# Redesigning a minibinder against the ribonuclease P protein

The target was the ribonuclease P protein component from an Acidobacteriota bacterium: MPSHRLPPLRRIRRRDEFQHVFDQGRRVHGRYFTLVAAPNGGPSDRLGIVASRKIGGAVTRNRAKRLIREMFRRYTDSSSHPRSSRADIVVIPRAGMTEVAFDELVKDFEGSLGRIVRSSIS

The starting design was a 69-residue minibinder: MSYEEAIEAYRRLVGPEAGEEFRRRFLERLRDNDDPDRDENAIFIDVFFEMVRENPNPGADAFFRSFVD

Computed backbone of the complex, before any changes:
């Protein structure tokens, strides 16, 4: 039962797609994540996750990915995010974020994305 | 896994010169980082993609798969 699974069109999958975001994107350093985001010119926001072995073992990394996918799903479902600015968003979780209350993670995630959106576009 | 272990893996997969350059850039950015919110892991990943942008190769792709999943 994949409750937090994203469809393939909403995922950044290939290294060269990650590469583009790191080459062109803007970075924001949150308390529990680093975000890198670049405009994608497409119909939807997309998510990539770089959950390296530095944050923990497989169980920890899978939990981090699940939490990040849920936060992304909530973000993309919100009417507060206008369609005109679709982005590829790469999330690099910090070690220990899996031990943080979900509401705190959401606050940090949405705050960090707000900083990327507000500072762009002029 | 330590950053030294990860850089050694990069060296084996991409080459000794690339490994030494990766180490040099990473240590320089760690030394020069004045942002307390910037995570060392994020710096490491940033250096990786910078290196690959300059020299794309199959070894770097293999490293990426082995390091993150």
């Amino acid at each position: 039962m994949p409750s937090h699974r994203l469809p393939p069109l909403r995922r950044i999958r290939r290294r060269d797609e990650f590469q583009h975001v790191f080459d062109q994107g803007r970075r924001v350093h949150g308390r529990y994540f680093t975000l890198v985001a670049a405009p994608n010119g497409g119909p939807s926001d997309r998510l990539g996750i770089v959950a390296s072995r530095k944050i923990g073992g497989a169980v920890t990394r899978n939990r981090a990915k699940r939490l990040i996918r849920e936060m992304f799903r909530r973000y993309t479902d919100s009417s507060s995010h206008p369609r005109s600015s679709r982005a590829d968003i790469v999330v690099i979780p910090r070690a220990g974020m899996t031990e943080v209350a979900f509401d705190e993670l959401v606050k940090d995630f949405e705050g960090s994305l707000g900083r990327i959106v507000r500072s762009s576009i002029s | 896994m330590s950053y030294e272990e990860a850089i050694e893996a990069y060296r084996r997969l991409v080459g000794p010169e690339a490994g030494e350059e990766f180490r040099r850039r990473f240590l320089e950015r760690l030394r020069d980082n004045d942002d307390p919110d910037r995570d060392e892991n994020a710096i490491f990943i940033d250096v990786f993609f910078e290196m690959v942008r300059e020299n794309p190769n199959p070894g770097a792709d293999a490293f990426f798969r082995s390091f993150v999943d």

All structures and outcomes here are computed predictions, unconfirmed by experiment.

## Trial 1: R38D+F49L

The binder's loop residue Arg38 rested on target His29, while Phe49 in helix 3 lay against target Phe18, Gln19 and Phe22. Against the reference, meaning the best design so far, predicted binding was far worse. No reliable complex emerged, leaving either substitution suspect.

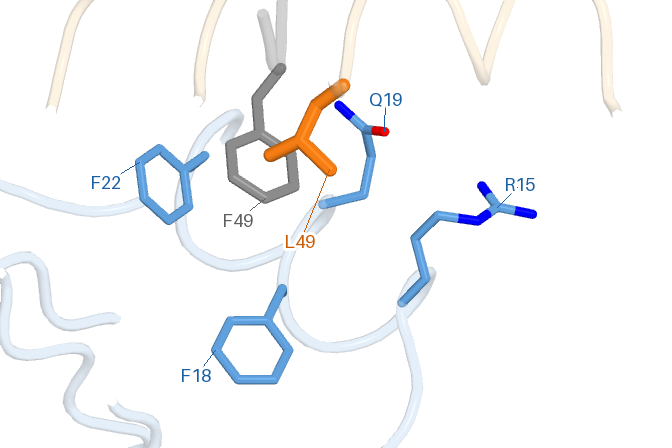
F49L near target Phe18 and Phe22, with the old side chain gray, the new one orange and target residues blue. The close-ups each come from a single predicted structure, whose polar contacts are dashed; some don't hold up in repeat predictions, and the text doesn't count them.

## Trial 2: Y3N+D37Q+D46K+F67V

Binder Tyr3 and Phe67 touched target Lys54, Asp37 made a backbone hydrogen bond to target Arg94, and Asp46 formed a salt bridge with target Arg27. The variant was predicted to engage the target far less strongly than the reference did. Its placement was uncertain, but a lysine facing Arg27 could have turned attraction into repulsion.

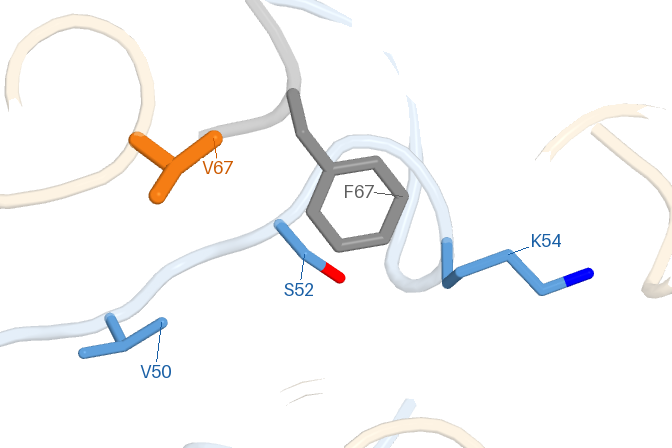
F67V overlaid on the reference pose, near target Val50, Ser52 and Lys54.

## Trial 3: R38E+F64Y+S66V+F67W

Along with Arg38, three helix 4 residues changed: Phe64 had touched target Arg15 and Phe18, while Ser66 and Phe67 had made backbone hydrogen bonds to target Arg53. Upon substitution, the modelled complex formed far less readily. With no dependable structure, the cause remained unclear.

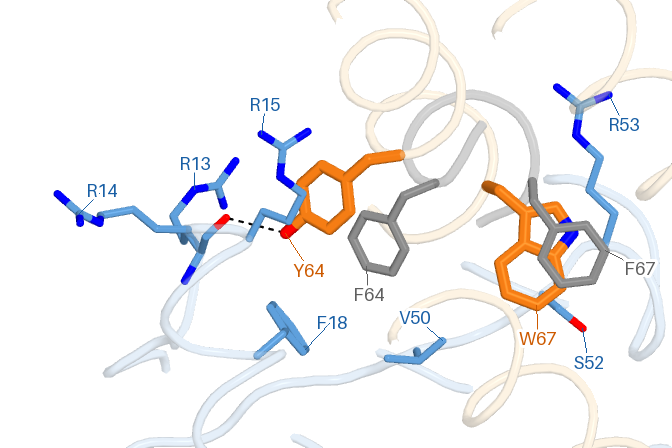
F67W and F64Y near target Arg15, Phe18, Val50 and Ser52.

## Trial 4: D37L+F49E

Binder Asp37 had bonded to target Arg94, and Phe49 had covered two target phenylalanines. Evaluating the pair suggested much poorer predicted binding. The binder could not be placed reliably, though burying a glutamate against aromatic rings would plausibly be costly.

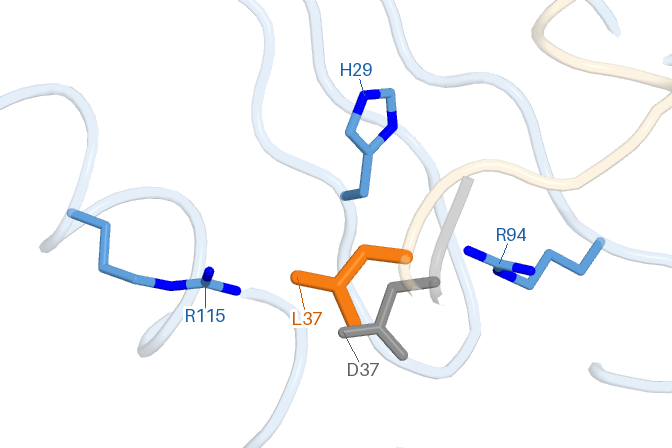
D37L overlaid on the reference pose, near target His29 and Arg94.

## Trial 5: Y3K+R38K+F49L+V68I

Binder Tyr3, Arg38 and Phe49 changed again, joined by Val68, which sat in helix 4 against target Val50 and Ser52. The takeaway was that predicted binding deteriorated sharply. No trustworthy pose resulted; losing the Phe49 ring or putting a positive charge beside target Lys54 may have contributed.

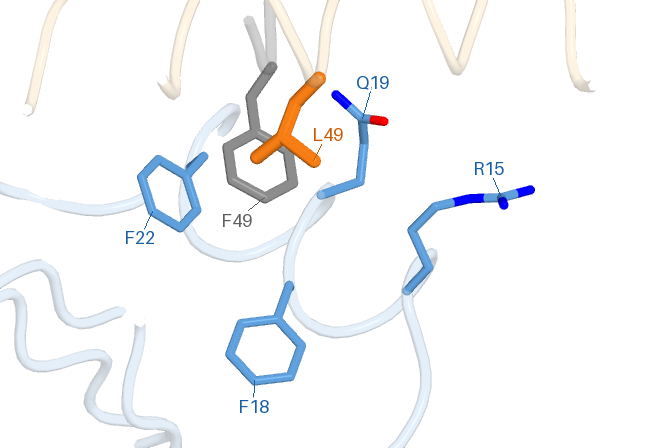
F49L beside target Arg15, Phe18, Gln19 and Phe22.

## Trial 6: F49L+D69Y

This time Phe49 changed alongside the binder's terminal Asp69, which formed salt bridges with target Arg61 and Lys65. Compared with the reference, the prediction was far worse. The geometry was unresolved, but a neutral tyrosine could not have kept those charge pairs.

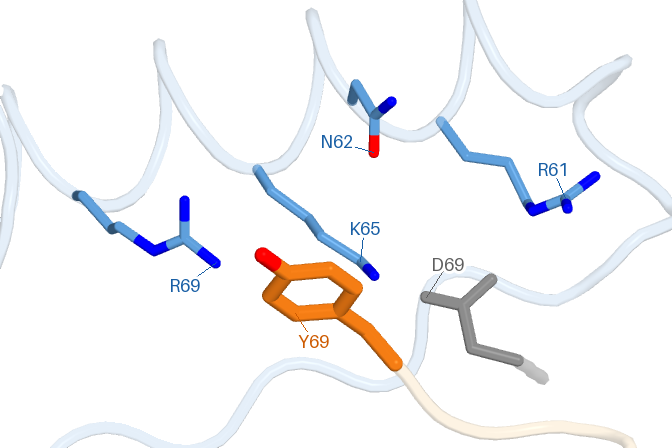
D69Y overlaid on the reference pose, near target Arg61 and Lys65.

## Trial 7: D37Y+V68I

Binder Asp37 had offered a backbone hydrogen bond to target Arg94, and Val68 had leaned on target Val50 and Ser52. This variant was predicted to engage the target more strongly, and it became the reference.

Tyr37 lay across target His29, Gly30 and Arg31. Ile68 only grazed the target, and binder Phe67 lost its backbone bond to target Arg53. The new aromatic contact seemed the likelier source of the gain, although neither substitution was tested alone.

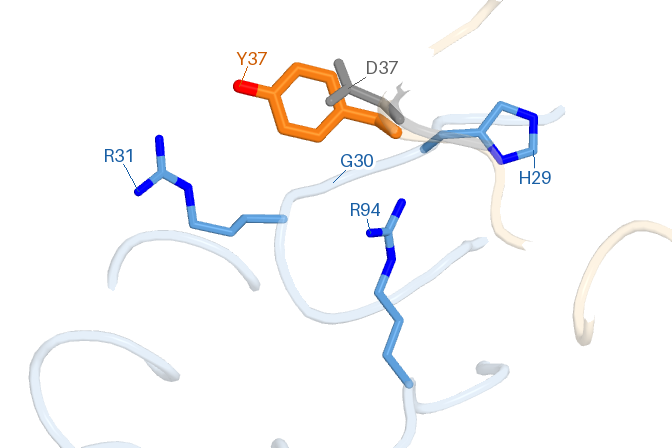
D37Y beside target His29, Gly30, Arg31 and Arg94.

## Trial 8: P36A+I45L+F64I+S66T

Binder Ile45 nestled against target Phe22, Val50 and Ile92, and Phe64 against target Arg15 and Phe18. Pro36 brushed target Arg94, and Ser66 bonded to target Arg53. With these substitutions, the modelled complex formed far less readily.

Leu45 kept its partners, but Ile64 no longer reached target Phe18, and binder Arg38 left target His29. The lost ring-to-ring packing at position 64 may explain part of the drop.

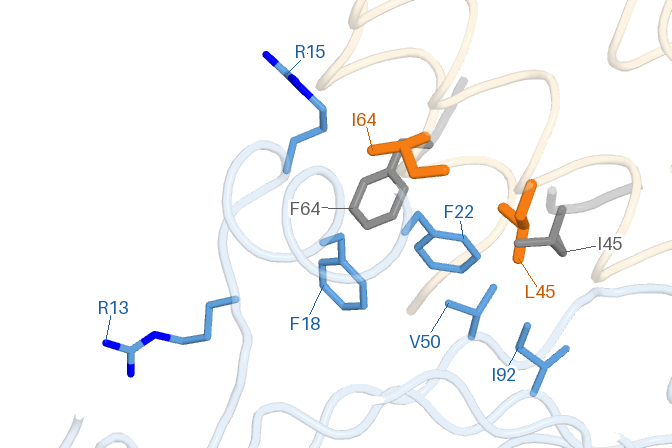
I45L and F64I near target Arg15, Phe18, Phe22, Val50 and Ile92.

## Trial 9: N41F+V52A

In helix 3, Asn41 hydrogen-bonded to target Ser52, and Val52 touched target Arg15. The calculation suggested essentially unchanged binding, so the reference stayed.

Phe41 spread over target Val50, Ala51, Ser52 and Ile92, but Ala52 only skimmed the surface, and binder Ile45 lost touch with target Ile92. Gains and losses may have cancelled.

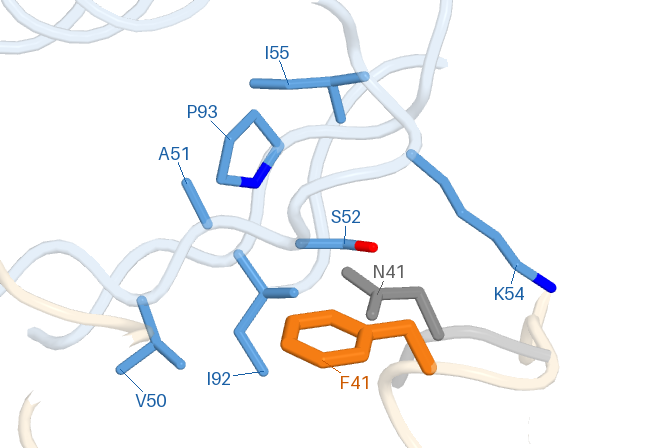
N41F beside target Val50, Ala51, Ser52 and Ile92.

## Trial 10: D35E+R38W

Both binder loop residues met target His29, Asp35 faintly and Arg38 more fully. Here, predicted binding deteriorated greatly. Glu35 and Trp38 made much the same contacts as their predecessors, so the contacts did not explain the loss.

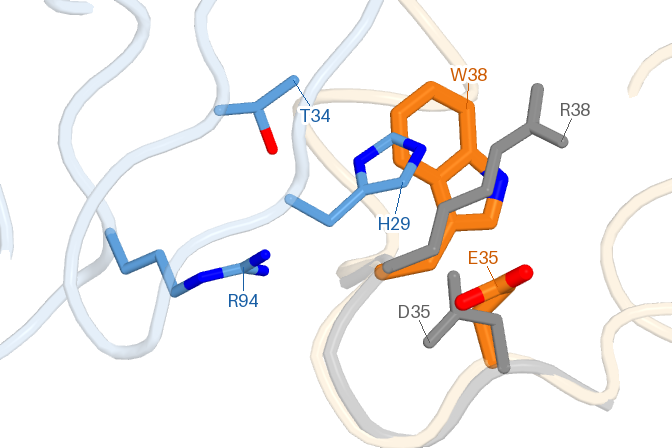
R38W and D35E near target His29, Thr34 and Arg94.

## Trial 11: D39W+F49L+V52L+D61Q

Binder Asp39 touched target Arg94, Phe49 covered the target's aromatic patch, and Val52 and Asp61 met target Arg15, the latter through a salt bridge. The computed result was far worse than the reference.

Trp39 added contact with target Pro93, but Leu49 retained only target Phe22, and Gln61 lost the salt bridge. Those losses probably outweighed the addition.

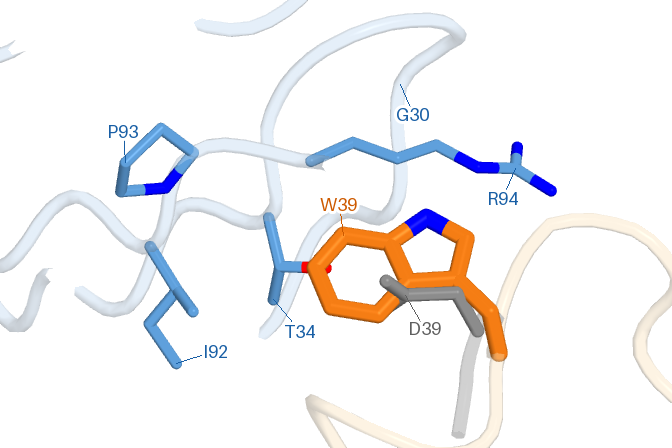
D39W near target Thr34, Pro93 and Arg94.

## Trial 12: M1W+D46E

Binder Met1 made a backbone hydrogen bond to target Lys54, and Asp46 paired with target Arg27. The variant was predicted to engage the target less strongly than the reference did.

Trp1 added packing against target Arg53 and Lys54, while Glu46 touched Arg27 without forming a salt bridge. The longer acid may have put the same charge in a less useful place.

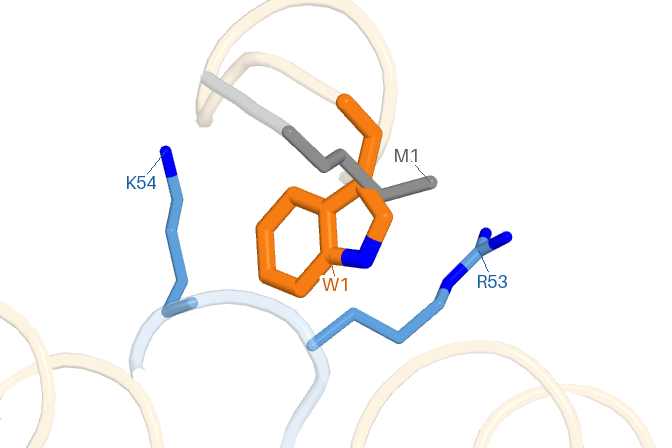
M1W beside target Arg53 and Lys54.

## Trial 13: Y3D+F22L+D34K+N41F

Tyr3 in helix 1 leaned on target Lys54, and Asn41 bonded to target Ser52. The binder's own Phe22 and Asp34 had no lasting target contact. Upon substitution, the modelled complex formed more readily, and all four changes entered the reference.

Asp3 and binder Glu40 both formed salt bridges with Lys54, and Phe41 again covered target Val50, Ala51, Ser52 and Ile92. Leu22 and Lys34 stayed off the interface. The added charge pairs, or keeping binder Val52, could explain the difference from trial 9.

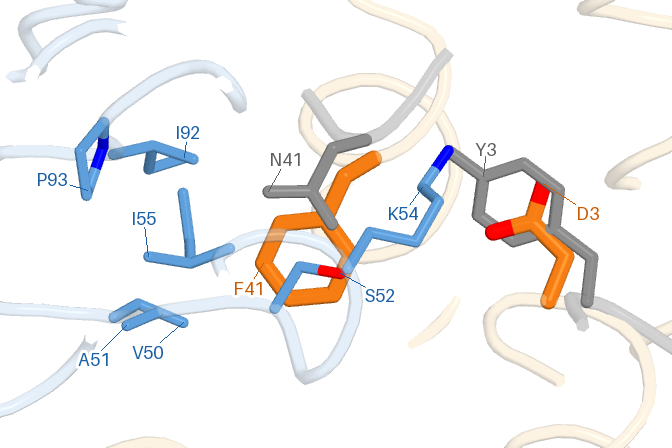
N41F and Y3D near target Val50, Ser52, Lys54 and Ile92.

## Trial 14: D39N+F49Y

Binder Asp39 lay against target Arg94, and Phe49 against target Arg15, Phe18, Gln19 and Phe22. Modelling the pair suggested much poorer binding.

Asn39 gained hydrogen bonds to target Thr34 and the Ile92 backbone, yet binder Tyr49 and Val52 both lost target Arg15, and Arg38 lost target His29. Removing a negative charge near Arg94, or adding a hydroxyl at a snug site, may have unsettled the fit.

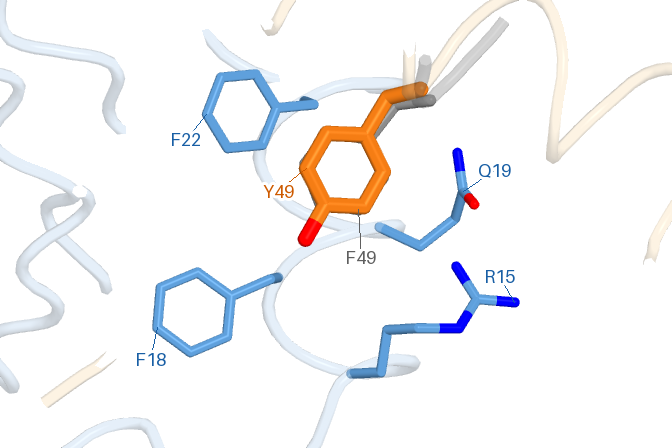
F49Y beside target Arg15, Phe18, Gln19 and Phe22.

## Trial 15: R38Y+S66L

Binder Arg38 rested on target His29, and Ser66 now made a backbone hydrogen bond to target Arg61. The takeaway was that predicted binding improved, making this the reference.

Tyr38 kept the His29 contact, Leu66 made its backbone bond to target Arg53 instead, and binder Val52 gained target Gln19. Tyrosine may fit His29 well, but the substitutions were not separated, and trial 10 cautioned against assuming that any ring would do.

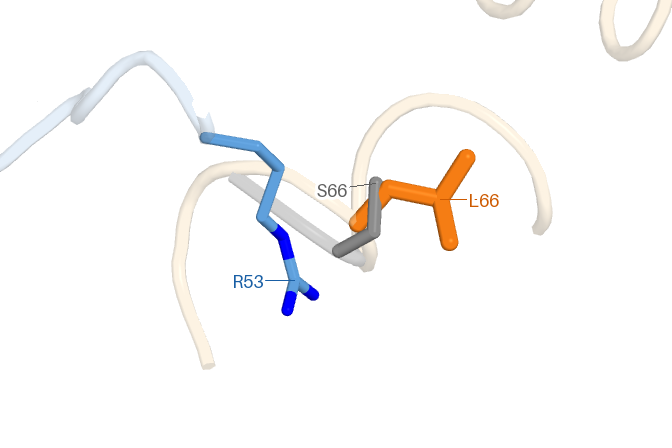
S66L beside target Arg53.

## Trial 16: Y37L+R53Y+R65A+L66F

Binder Tyr37 covered target His29 through Arg31, and the binder's Arg53 formed a salt bridge with target Asp23. Binder Arg65 brushed the target's Arg53, to which Leu66 bonded. Against the reference, the prediction was far worse. No convincing arrangement emerged, though losing both the tyrosine ring and the charge pair was a plausible cause.

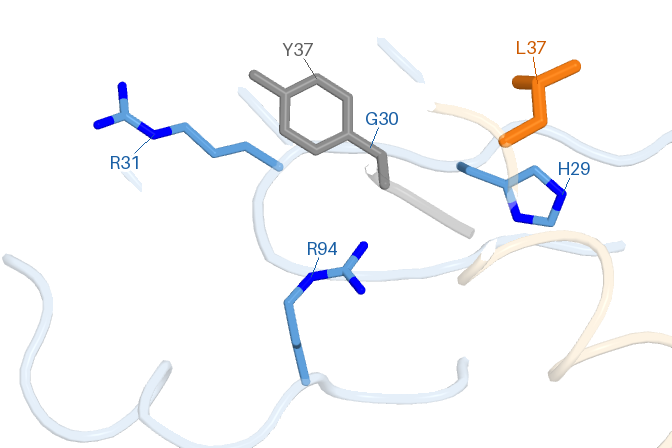
Y37L overlaid on the reference pose, near target His29, Gly30, Arg31 and Arg94.

## Trial 17: Y38K+D39Q+F48Y+V52I

Binder Tyr38 touched target His29, Asp39 now formed a salt bridge with target Arg94, and Phe48 and Val52 both met target Arg15. The variant was expected to engage the target far less strongly than the reference did. Its pose was uncertain, but a more positive loop may have been unwelcome near Arg94.

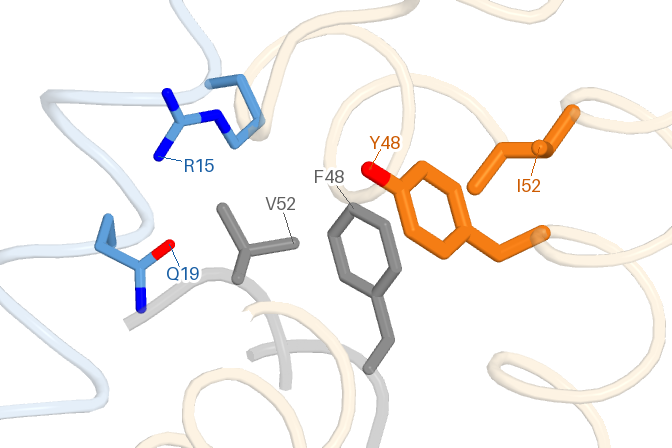
V52I and F48Y overlaid on the reference pose, near target Arg15 and Gln19.

## The resulting design

The best design came from trial 15, with a confidently modelled interface and far better predicted binding than the start. It carried Y3D+F22L+D34K+D37Y+R38Y+N41F+S66L+V68I.

Its sequence was: MSDEEAIEAYRRLVGPEAGEELRRRFLERLRDNKDPYYDEFAIFIDVFFEMVRENPNPGADAFFRLFID

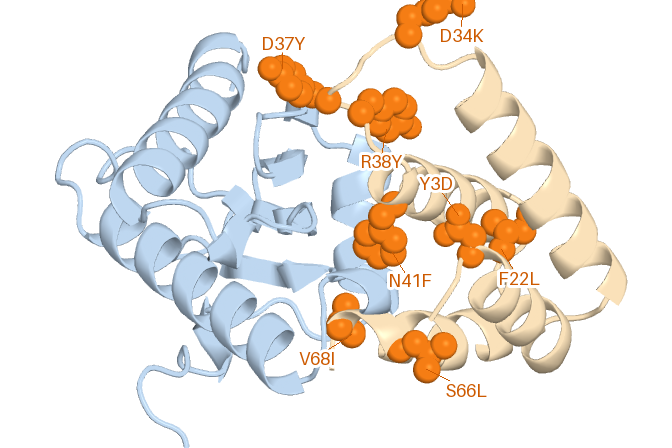
The final complex, with the target pale blue, the binder pale orange and side chains differing from the start as orange spheres.

## What this target wants from a binder

The predictions favor a hydrophobic center, with binder Phe41, Ile45, Phe49, Phe64 and Ile68 covering target Phe18, Phe22, Val50 and Ile92. Beside it, they favor tyrosines at binder positions 37 and 38 against target His29.

Around the mostly basic rim, they favor complementary charges: binder Asp3 and Glu40 for target Lys54, Asp39 for target Arg94, Asp46 for target Arg27, Asp61 for target Arg15, and binder Arg53 for target Asp23.

Because substitutions always came in groups, advice on single positions remains an inference. Still, the predictions argue against giving up those salt bridges or replacing binder Phe49 or Phe64: every variant that changed either ring, even to tyrosine, fared far worse.